Designing a minibinder against a Chryseobacterium Sel1 repeat protein

The chemical problem at this site was how to cover a largely greasy, helical surface with charges scattered around it. The target, a Sel1 repeat family protein from Chryseobacterium, offered aromatic rings and branched hydrocarbon side chains alongside lysine and glutamate. A partner had to bury the former and be a tolerable neighbour to the latter. Every structure and every verdict on binding here came from computation, with no experiment behind it.

The target sequence, possibly one domain of the protein: MFSCRTDPKNKDRDEFDAALIKKSSDLQLSGEYEALIELNIEYLKKAAKMGYKEGIGLCYLNMAEVNVSAGNYEKALFFSIKQKKI

The starting binder, a helical miniprotein of 93 residues: NLEALAESLKDEKALIGVYILAQALYKSIKNEKDPKKRKKKKKQLAILIGILMFAASEHGIDLKKVKDKASEPTEEDMKQPEKKVEELLKKAQ

Here is the predicted structure of the unmutated complex.
């Protein structure tokens, strides 16, 4: 049983996931947190264009996880909601 | 799963609740000295923040308004926020 059939959209989504996971993992291991955020913003735009809701969710989760892992809890919470204006 | 939970969080009031829980968990992390428990709470916090962003995007909700309307966590909110997160995630399944 395939996760459905060999649908071109499924292939695009699989390639999206694989590329994002690989690139995010490489940047996380090298401690490149700023580049990691930029990567996931780029992929968020791709997922939106594709109508790929699971991809959108993954990008938001990755960005939140990066900021929490880096100890930027206030930034992680504010990044999702408030940017400044103090 | 994450998408189902985000879809079920359809309105501003629901997101305010999740935001308050995230604040409570954040404060709990600051006081957690056990490395294993702290790591687990950090993972839960990342999931909550991801859900907030995803649900707000899905439903066109302004997260600035959610934050502005969210109160500080009450003493009740601070009681074992990690368990409340576990319960929330189970409801999505």
């Amino acid at each position: 049983m395939f996760s459905c059939r060999t649908d071109p959209k499924n292939k695009d989504r699989d390639e999206f996931d694989a590329a994002l996971i690989k690139k995010s993992s490489d940047l996380q291991l090298s401690g490149e947190y700023e580049a990691l955020i930029e990567l996931n913003i780029e992929y968020l735009k791709k997922a939106a264009k594709m109508g790929y809701k699971e991809g959108i969710g993954l990008c938001y989760l990755n960005m939140a996880e990066v900021n929490v892992s880096a100890g930027n809890y206030e930034k992680a919470l504010f990044f999702s909601i408030k940017q400044k204006k103090i | 799963n994450l998408e189902a939970l985000a879809e079920s969080l359809k309105d501003e009031k629901a997101l305010i609740g999740v935001y308050i829980l995230a604040q409570a968990l954040y404060k709990s992390i600051k006081n957690e000295k056990d490395p294993k428990k702290r790591k687990k709470k950090k993972k839960q916090l990342a999931i909550l923040i991801g859900i907030l962003m995803f649900a707000a995007s899905e439903h066109g909700i302004d997260l600035k308004k959610v934050k502005d309307k969210a109160s500080e966590p009450t003493e009740e909110d601070m009681k074992q926020p990690e368990k409340k997160v576990e319960e929330l995630l189970k409801k999505a399944q």

In the starting model, the binder's third helix made most of the contacts, running from target Lys53 past Tyr60 and Ala64 to Val68 and Tyr73. The first helix lay near target Glu54 and Gly57, the second met Tyr73 and Leu77, and the fourth reached Phe78. In each round, a script mutated the best binder so far, the incumbent, and the variant was compared with it.

Round 1. Against the target, the Glu3Ala form was predicted to perform better than the incumbent. Glu3, in the binder's first helix, had rested against target Glu54, putting negative charges side by side. Alanine kept that contact and also touched target Lys53, so relief of repulsion was the likely benefit. Elsewhere, binder Phe54 gained target Tyr60, while binder Lys67 lost target Phe78. Ala3 was carried forward.

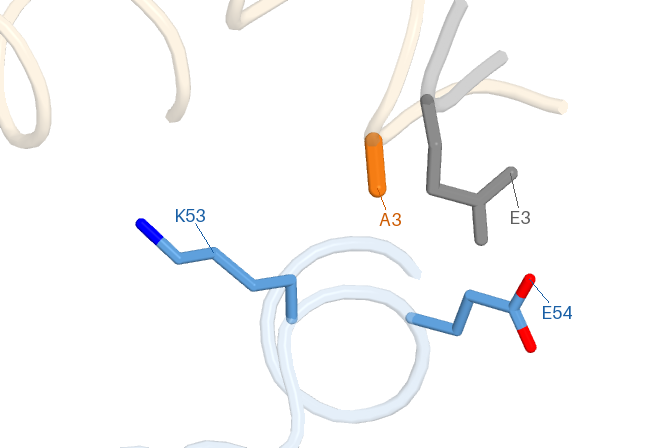
Glu3Ala beside target Lys53 and Glu54, with the old side chain in gray, the new one in orange and the target's residues in blue. The close-ups each come from a single predicted structure, whose polar contacts are dashed; the text counts only contacts that most of the models share.

Round 2. Under Gly50Leu, predicted affinity for the target went down sharply. Gly50, in the third helix, had only grazed target Tyr60, Leu61 and Ala64, and with leucine there the binder could no longer be placed reliably. Those greasy neighbours would suit leucine chemically, so the likely trouble was its size where the helices approach closely. The mutation was dropped.

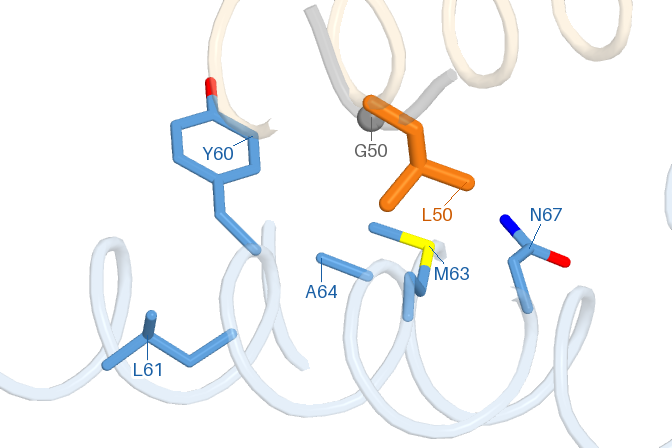
Gly50Leu with target Tyr60, Leu61, Met63, Ala64 and Asn67.

Round 3. Together, Tyr26Lys, Leu45Pro and Asp62Glu severely compromised predicted affinity, and none was kept. Tyr26, in the second helix, had leaned on target Tyr73, and Leu45, in the third, on Val68 and Tyr73. The loop residue Asp62 had just brushed target Lys84. The variant had no dependable binding geometry. Proline disrupts helical hydrogen bonding, making it a natural suspect, but its effect could not be separated from the others.

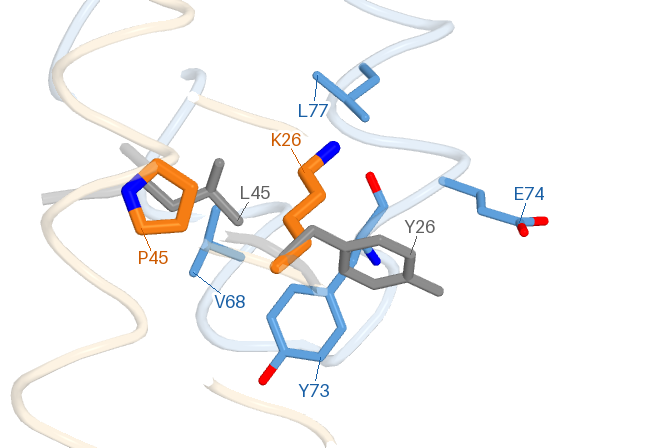
Tyr26Lys and Leu45Pro, laid onto the earlier design's pose, with target Val68, Tyr73, Glu74 and Leu77.

Round 4. With Ala3His, Tyr26Lys and Leu63Val, the modelled complex seemed far more loosely bound, and the incumbent stayed. The old residues had covered separate patches: Ala3 at target Lys53 and Glu54, Tyr26 at Tyr73, and Leu63, in the fourth helix, at Ser80 and Ile81. No trustworthy arrangement emerged. Lysine at position 26 had appeared in both this round and the last, though never alone, and valine may also have weakened the fourth helix or fallen short of the target.

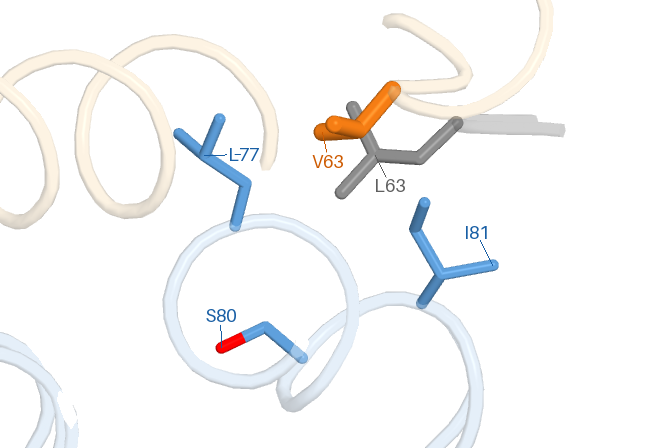
Leu63Val with target Leu77, Ser80 and Ile81.

Round 5. The variant carrying Lys42Glu, Leu45Tyr and Met53Gln showed a large loss in computed affinity and was discarded. All lay in the third helix. Lys42 had touched target Val68 and hydrogen-bonded to Tyr73, Leu45 had contacted that same pair, and Met53 had stretched across target Tyr60, Phe79, Ser80 and Gln83. The variant's placement was too uncertain to read. The reversed charge, the bulkier ring or the polar amide among aromatic neighbours could each have been responsible.

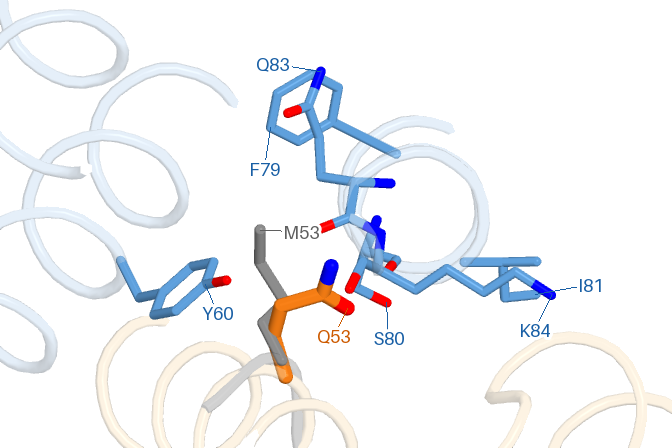
Met53Gln, laid onto the earlier design's pose, with target Tyr60, Phe79, Ser80, Ile81 and Gln83.

Round 6. In terms of predicted binding, Ile29Leu left the binder on par with the incumbent. Both isomers, in the second helix, lay against target Tyr73. The ring apparently accepted either shape of hydrocarbon, and Ile29 stayed.

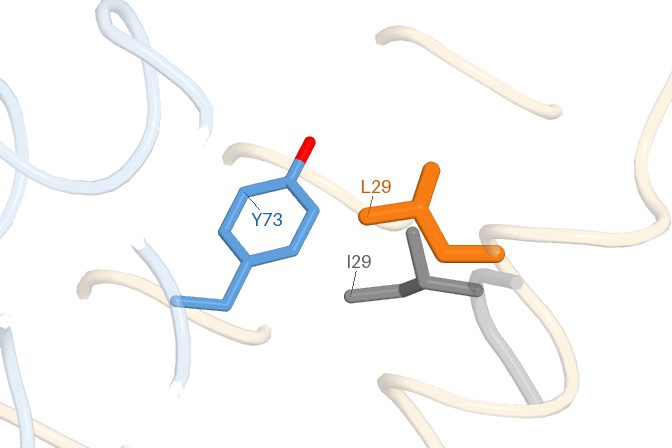
Ile29Leu beside target Tyr73.

Round 7. The form combining Gly50Val, Met53Glu and Lys67Leu was predicted to perform far worse than the incumbent, and it was set aside. With no credible pose, only the old contacts offered clues. Valine put a branched side chain into the narrow space by target Tyr60, Leu61 and Ala64. Glutamate put a charge where methionine had met target Tyr60 and Phe79, and leucine replaced a fourth-helix lysine that had reached target Ile81. Crowding and buried charge were both plausible causes.

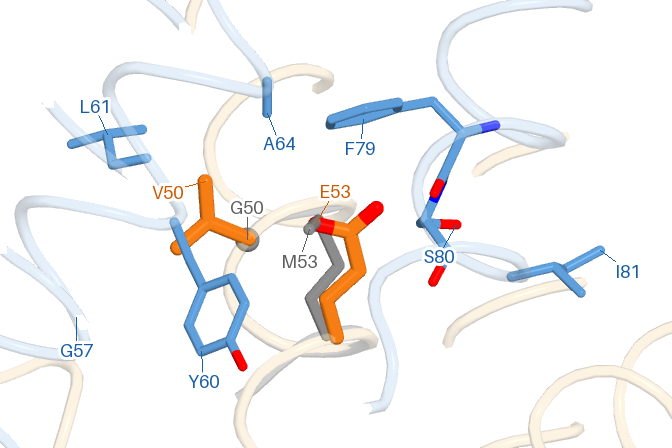
Met53Glu and Gly50Val, laid onto the earlier design's pose, with target Tyr60, Leu61, Ala64, Phe79 and Ser80.

Round 8. Under Ala46His, Gly50Tyr and Leu63Ile, expected affinity fell steeply, and the incumbent again stood. Ala46 had sat against target Ala64 and Glu65, one helical turn from Gly50, while Leu63 had met target Ser80 and Ile81. The variant could not be docked convincingly. Placing rings at both small positions probably held the helices apart, in keeping with round 2, although no single mutation was isolated.

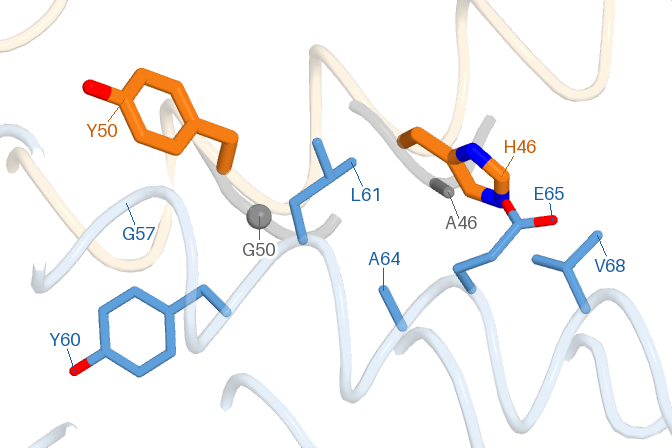
Ala46His and Gly50Tyr with target Gly57, Tyr60, Leu61, Ala64, Glu65 and Val68.

Round 9. The mutations Glu7Met, Leu45Met and Glu58Phe greatly compromised modelled affinity and were rejected. Glu7, in the first helix, had made no steady target contact, and Leu45 had covered target Val68 and Tyr73. Glu58, in the third helix, had formed a salt bridge with target Lys53, which phenylalanine cannot do. Losing that charge pair may have mattered, but the variant gave no reliable structure in which to check.

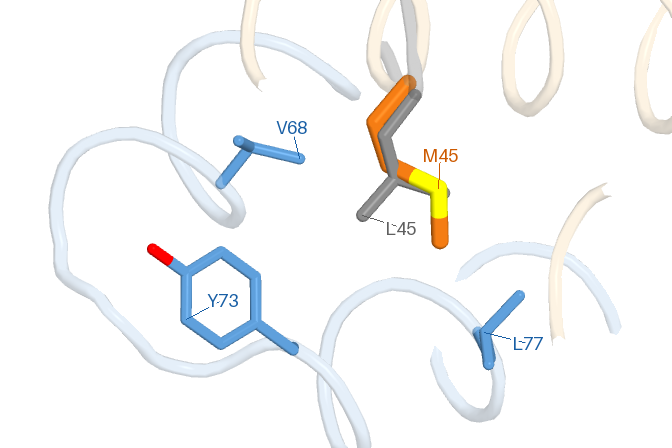
Leu45Met, laid onto the earlier design's pose, with target Val68, Tyr73 and Leu77.

Round 10. With Tyr19Phe, the modelled complex seemed about as tightly bound as before. Tyr19, in the second helix, had rested on target Leu77, whereas phenylalanine only skimmed Ile81. The hydroxyl apparently contributed little, and the mutation was not adopted in this round.

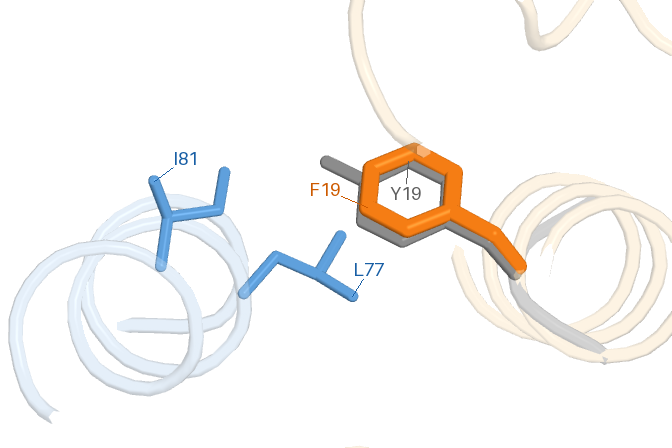
Tyr19Phe with target Leu77 and Ile81.

Round 11. The variant with Tyr19Phe, Ile47Lys and Gly50Ala showed a gain in computed affinity. Phe19 held the contact with target Leu77, and Lys47, in the third helix, only grazed target Leu61, as isoleucine had. The clearest difference was Ala50, which settled against target Tyr60 and Leu61 where glycine had hardly reached. Binder Leu2 also gained target Leu61, and binder Lys67 regained Phe78. A methyl group plausibly filled a gap too small for leucine while steadying the helix, but the gain belonged to the set, and all three were carried forward.

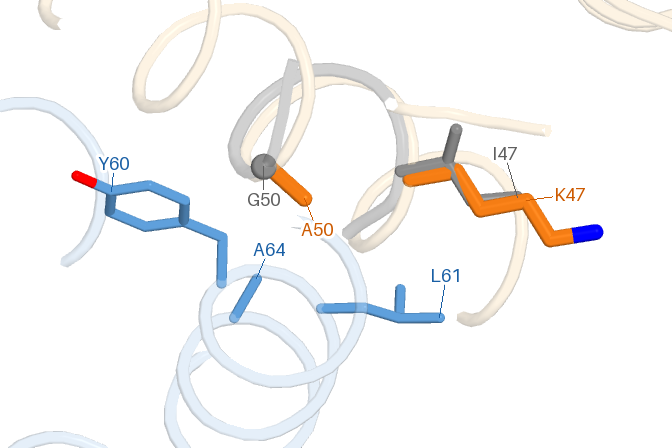
Gly50Ala and Ile47Lys with target Tyr60, Leu61 and Ala64.

Round 12. In terms of predicted binding, Ala3Gln, Lys47Ile and Lys64Leu made the binder far inferior to the incumbent, so none was retained. Gln3 touched target Lys53 as alanine had, and Ile47 remained at the fringe of target Leu61. Leu64, in the fourth helix, actually made firmer contact with target Ile81 than lysine had. These contacts did not explain the loss.

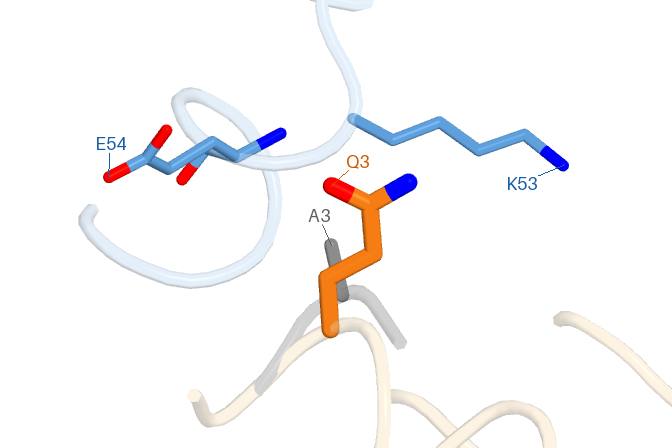
Ala3Gln with target Lys53 and Glu54.

Round 13. Tried on the newer background, the Ile29Leu form was predicted to perform on a par with the incumbent. Isoleucine now made only glancing contact with target Tyr73, and leucine made no steady contact at all. So little seemed at stake that a tie was understandable, and Ile29 remained.

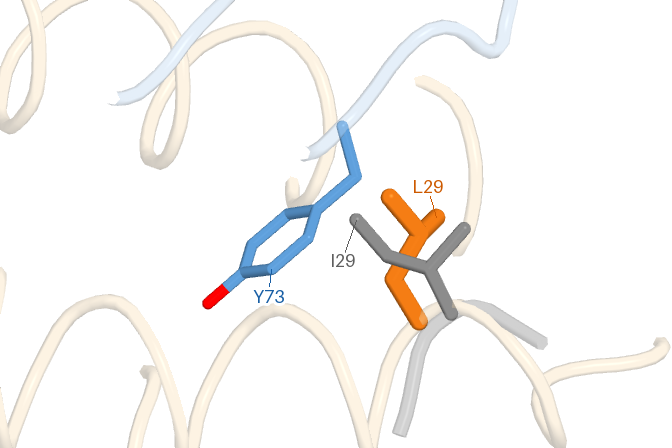
Ile29Leu near target Tyr73.

Round 14. Under Gln23Arg, Arg38Lys and Ser57Leu, predicted affinity went down heavily, and the variant was dropped. Arg23, in the second helix, formed a salt bridge with target Glu74 where glutamine had had no steady partner. In the third helix, Leu57 pressed against target Tyr60, which serine had only brushed, and neither residue at position 38 engaged the target steadily. The contacts left the loss unexplained: additional ones did not guarantee a better prediction.

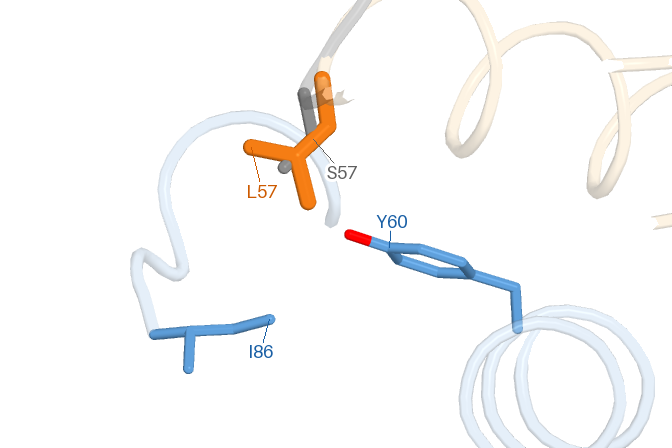
Ser57Leu with target Tyr60 and Ile86.

Round 15. Together, Tyr26Val, Ile29Leu and Lys30Glu boosted computed affinity for the target. All lay in the second helix. Val26 kept the tyrosine's contacts with target Tyr73 and Glu74, and Leu29 now sat firmly on Tyr73. Binder Ala22 gained target Leu77, and binder Lys42 gained packing against Tyr73, suggesting that a smaller residue at position 26 let the surfaces nestle closer. Glu30, unlike the unengaged lysine, brought a like charge near target Glu74, so it may have been merely tolerated. No mutation could take sole credit, and all three were carried forward.

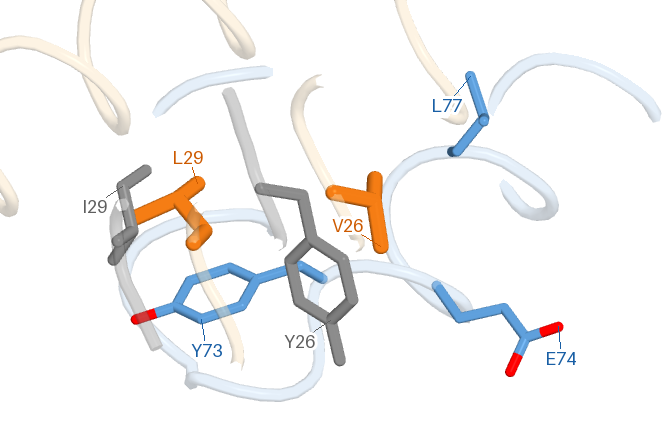
Tyr26Val and Ile29Leu with target Tyr73, Glu74 and Leu77.

Round 16. With Lys27Arg, the modelled complex seemed just as tightly bound. This second-helix position kept its positive charge and had no steady target contact in either form. Binder Glu7 picked up a contact with target Lys53, without evident benefit, and Lys27 stayed.

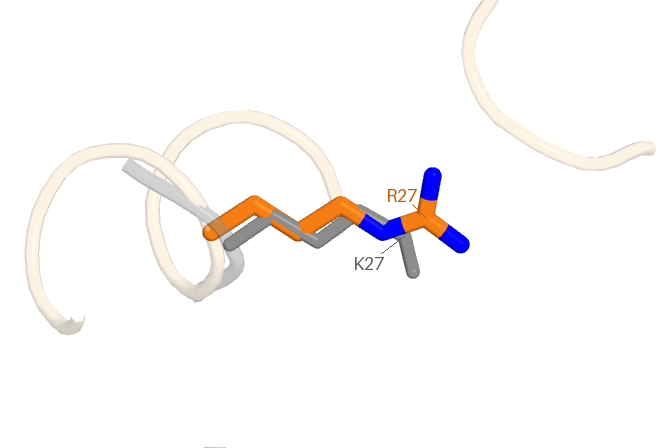
Lys27Arg, with no target residue close enough to be drawn.

Round 17. The variant bearing Leu45Met, Ile49Phe and Glu58Leu showed a loss in predicted affinity and was not kept. Met45 preserved the contacts with target Val68 and Tyr73. Phe49, also in the third helix, still met target Ala76 and Leu77 but traded Ala64 for Val68, and Leu58 gave up the salt bridge to target Lys53. Binder Ala22 lost target Leu77, and binder Val26 lost Glu74. The larger ring may have nudged the second helix away, or the missing charge pair may have been the greater cost.

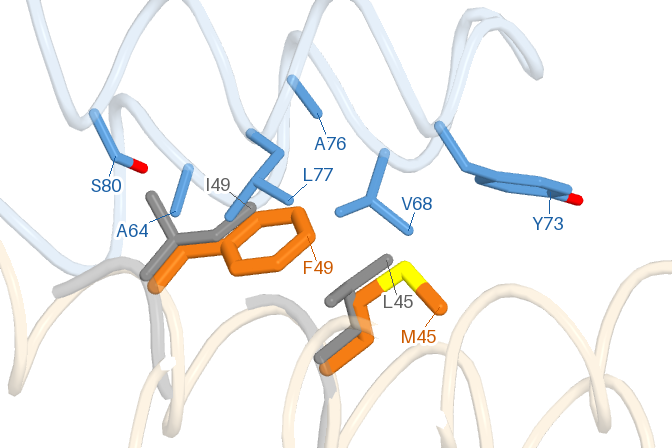
Ile49Phe and Leu45Met with target Ala64, Val68, Tyr73, Ala76 and Leu77.

Round 18. In terms of expected binding, Asn31Lys put the binder on par with the incumbent. Neither side chain at this second-helix position contacted the target steadily, so the added charge presumably faced solvent. Asn31 was retained.

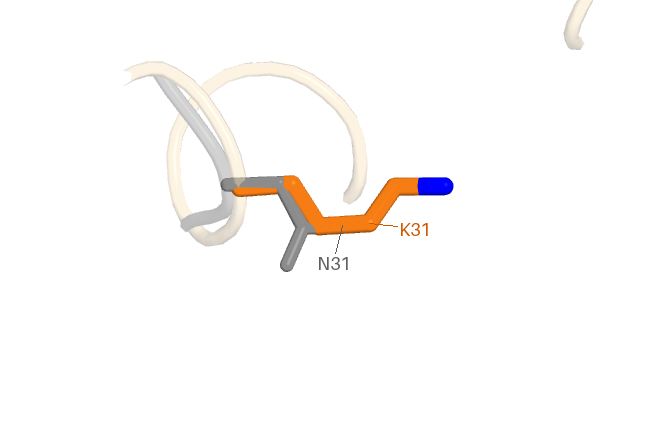
Asn31Lys, with no target residue near enough to be drawn.

The best design overall was the one from round 15, carrying Glu3Ala, Tyr19Phe, Tyr26Val, Ile29Leu, Lys30Glu, Ile47Lys and Gly50Ala. It was predicted to bind far better than the starting binder, and its interface was modelled with confidence.

The final sequence: NLAALAESLKDEKALIGVFILAQALVKSLENEKDPKKRKKKKKQLAKLIAILMFAASEHGIDLKKVKDKASEPTEEDMKQPEKKVEELLKKAQ

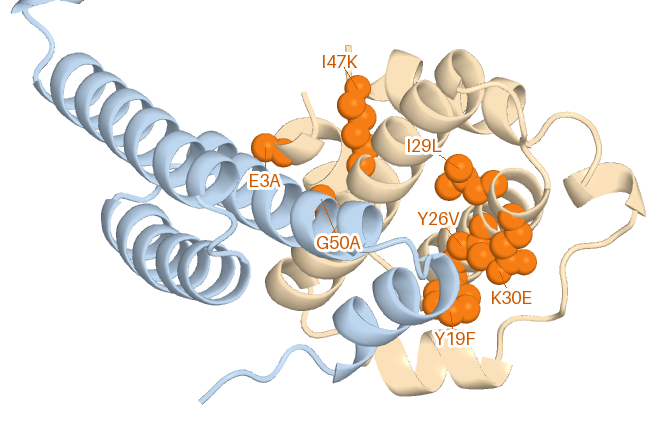
The whole final complex, with the target in pale blue, the binder in pale orange and the side chains that differ from the start as orange spheres.

For this target, the predictions favored a close-fitting, mostly nonpolar third helix on the binder. Small residues, Ala46 and Ala50, faced target Tyr60, Leu61, Ala64 and Glu65. Around them, aliphatic Leu45 and Ile49 covered target Val68, Tyr73, Ala76 and Leu77, flexible Met53 met Tyr60 and Ser80, and aromatic Phe54 spanned Lys53, Ile56, Gly57 and Tyr60. The second helix added an aromatic Phe19 against target Leu77, Phe78 and Ile81, with compact hydrocarbon at positions 22, 26 and 29 beside Leu77 and Tyr73. Binder Leu63 and Lys67 completed the cover of target Ile81.

At the rim, the favored design placed neutral Ala3 near target Glu54, paired acidic Glu7 and Glu58 with target Lys53, and hydrogen-bonded Arg38 to target Tyr73. The clearest things to avoid were glutamate at binder position 3 and a side chain as large as leucine at position 50. More tentatively, since they were tested only in combination, the predictions argued against bulk at positions 46 and 49, proline at 45, lysine at 26, polar residues at 53 and loss of the acid at 58.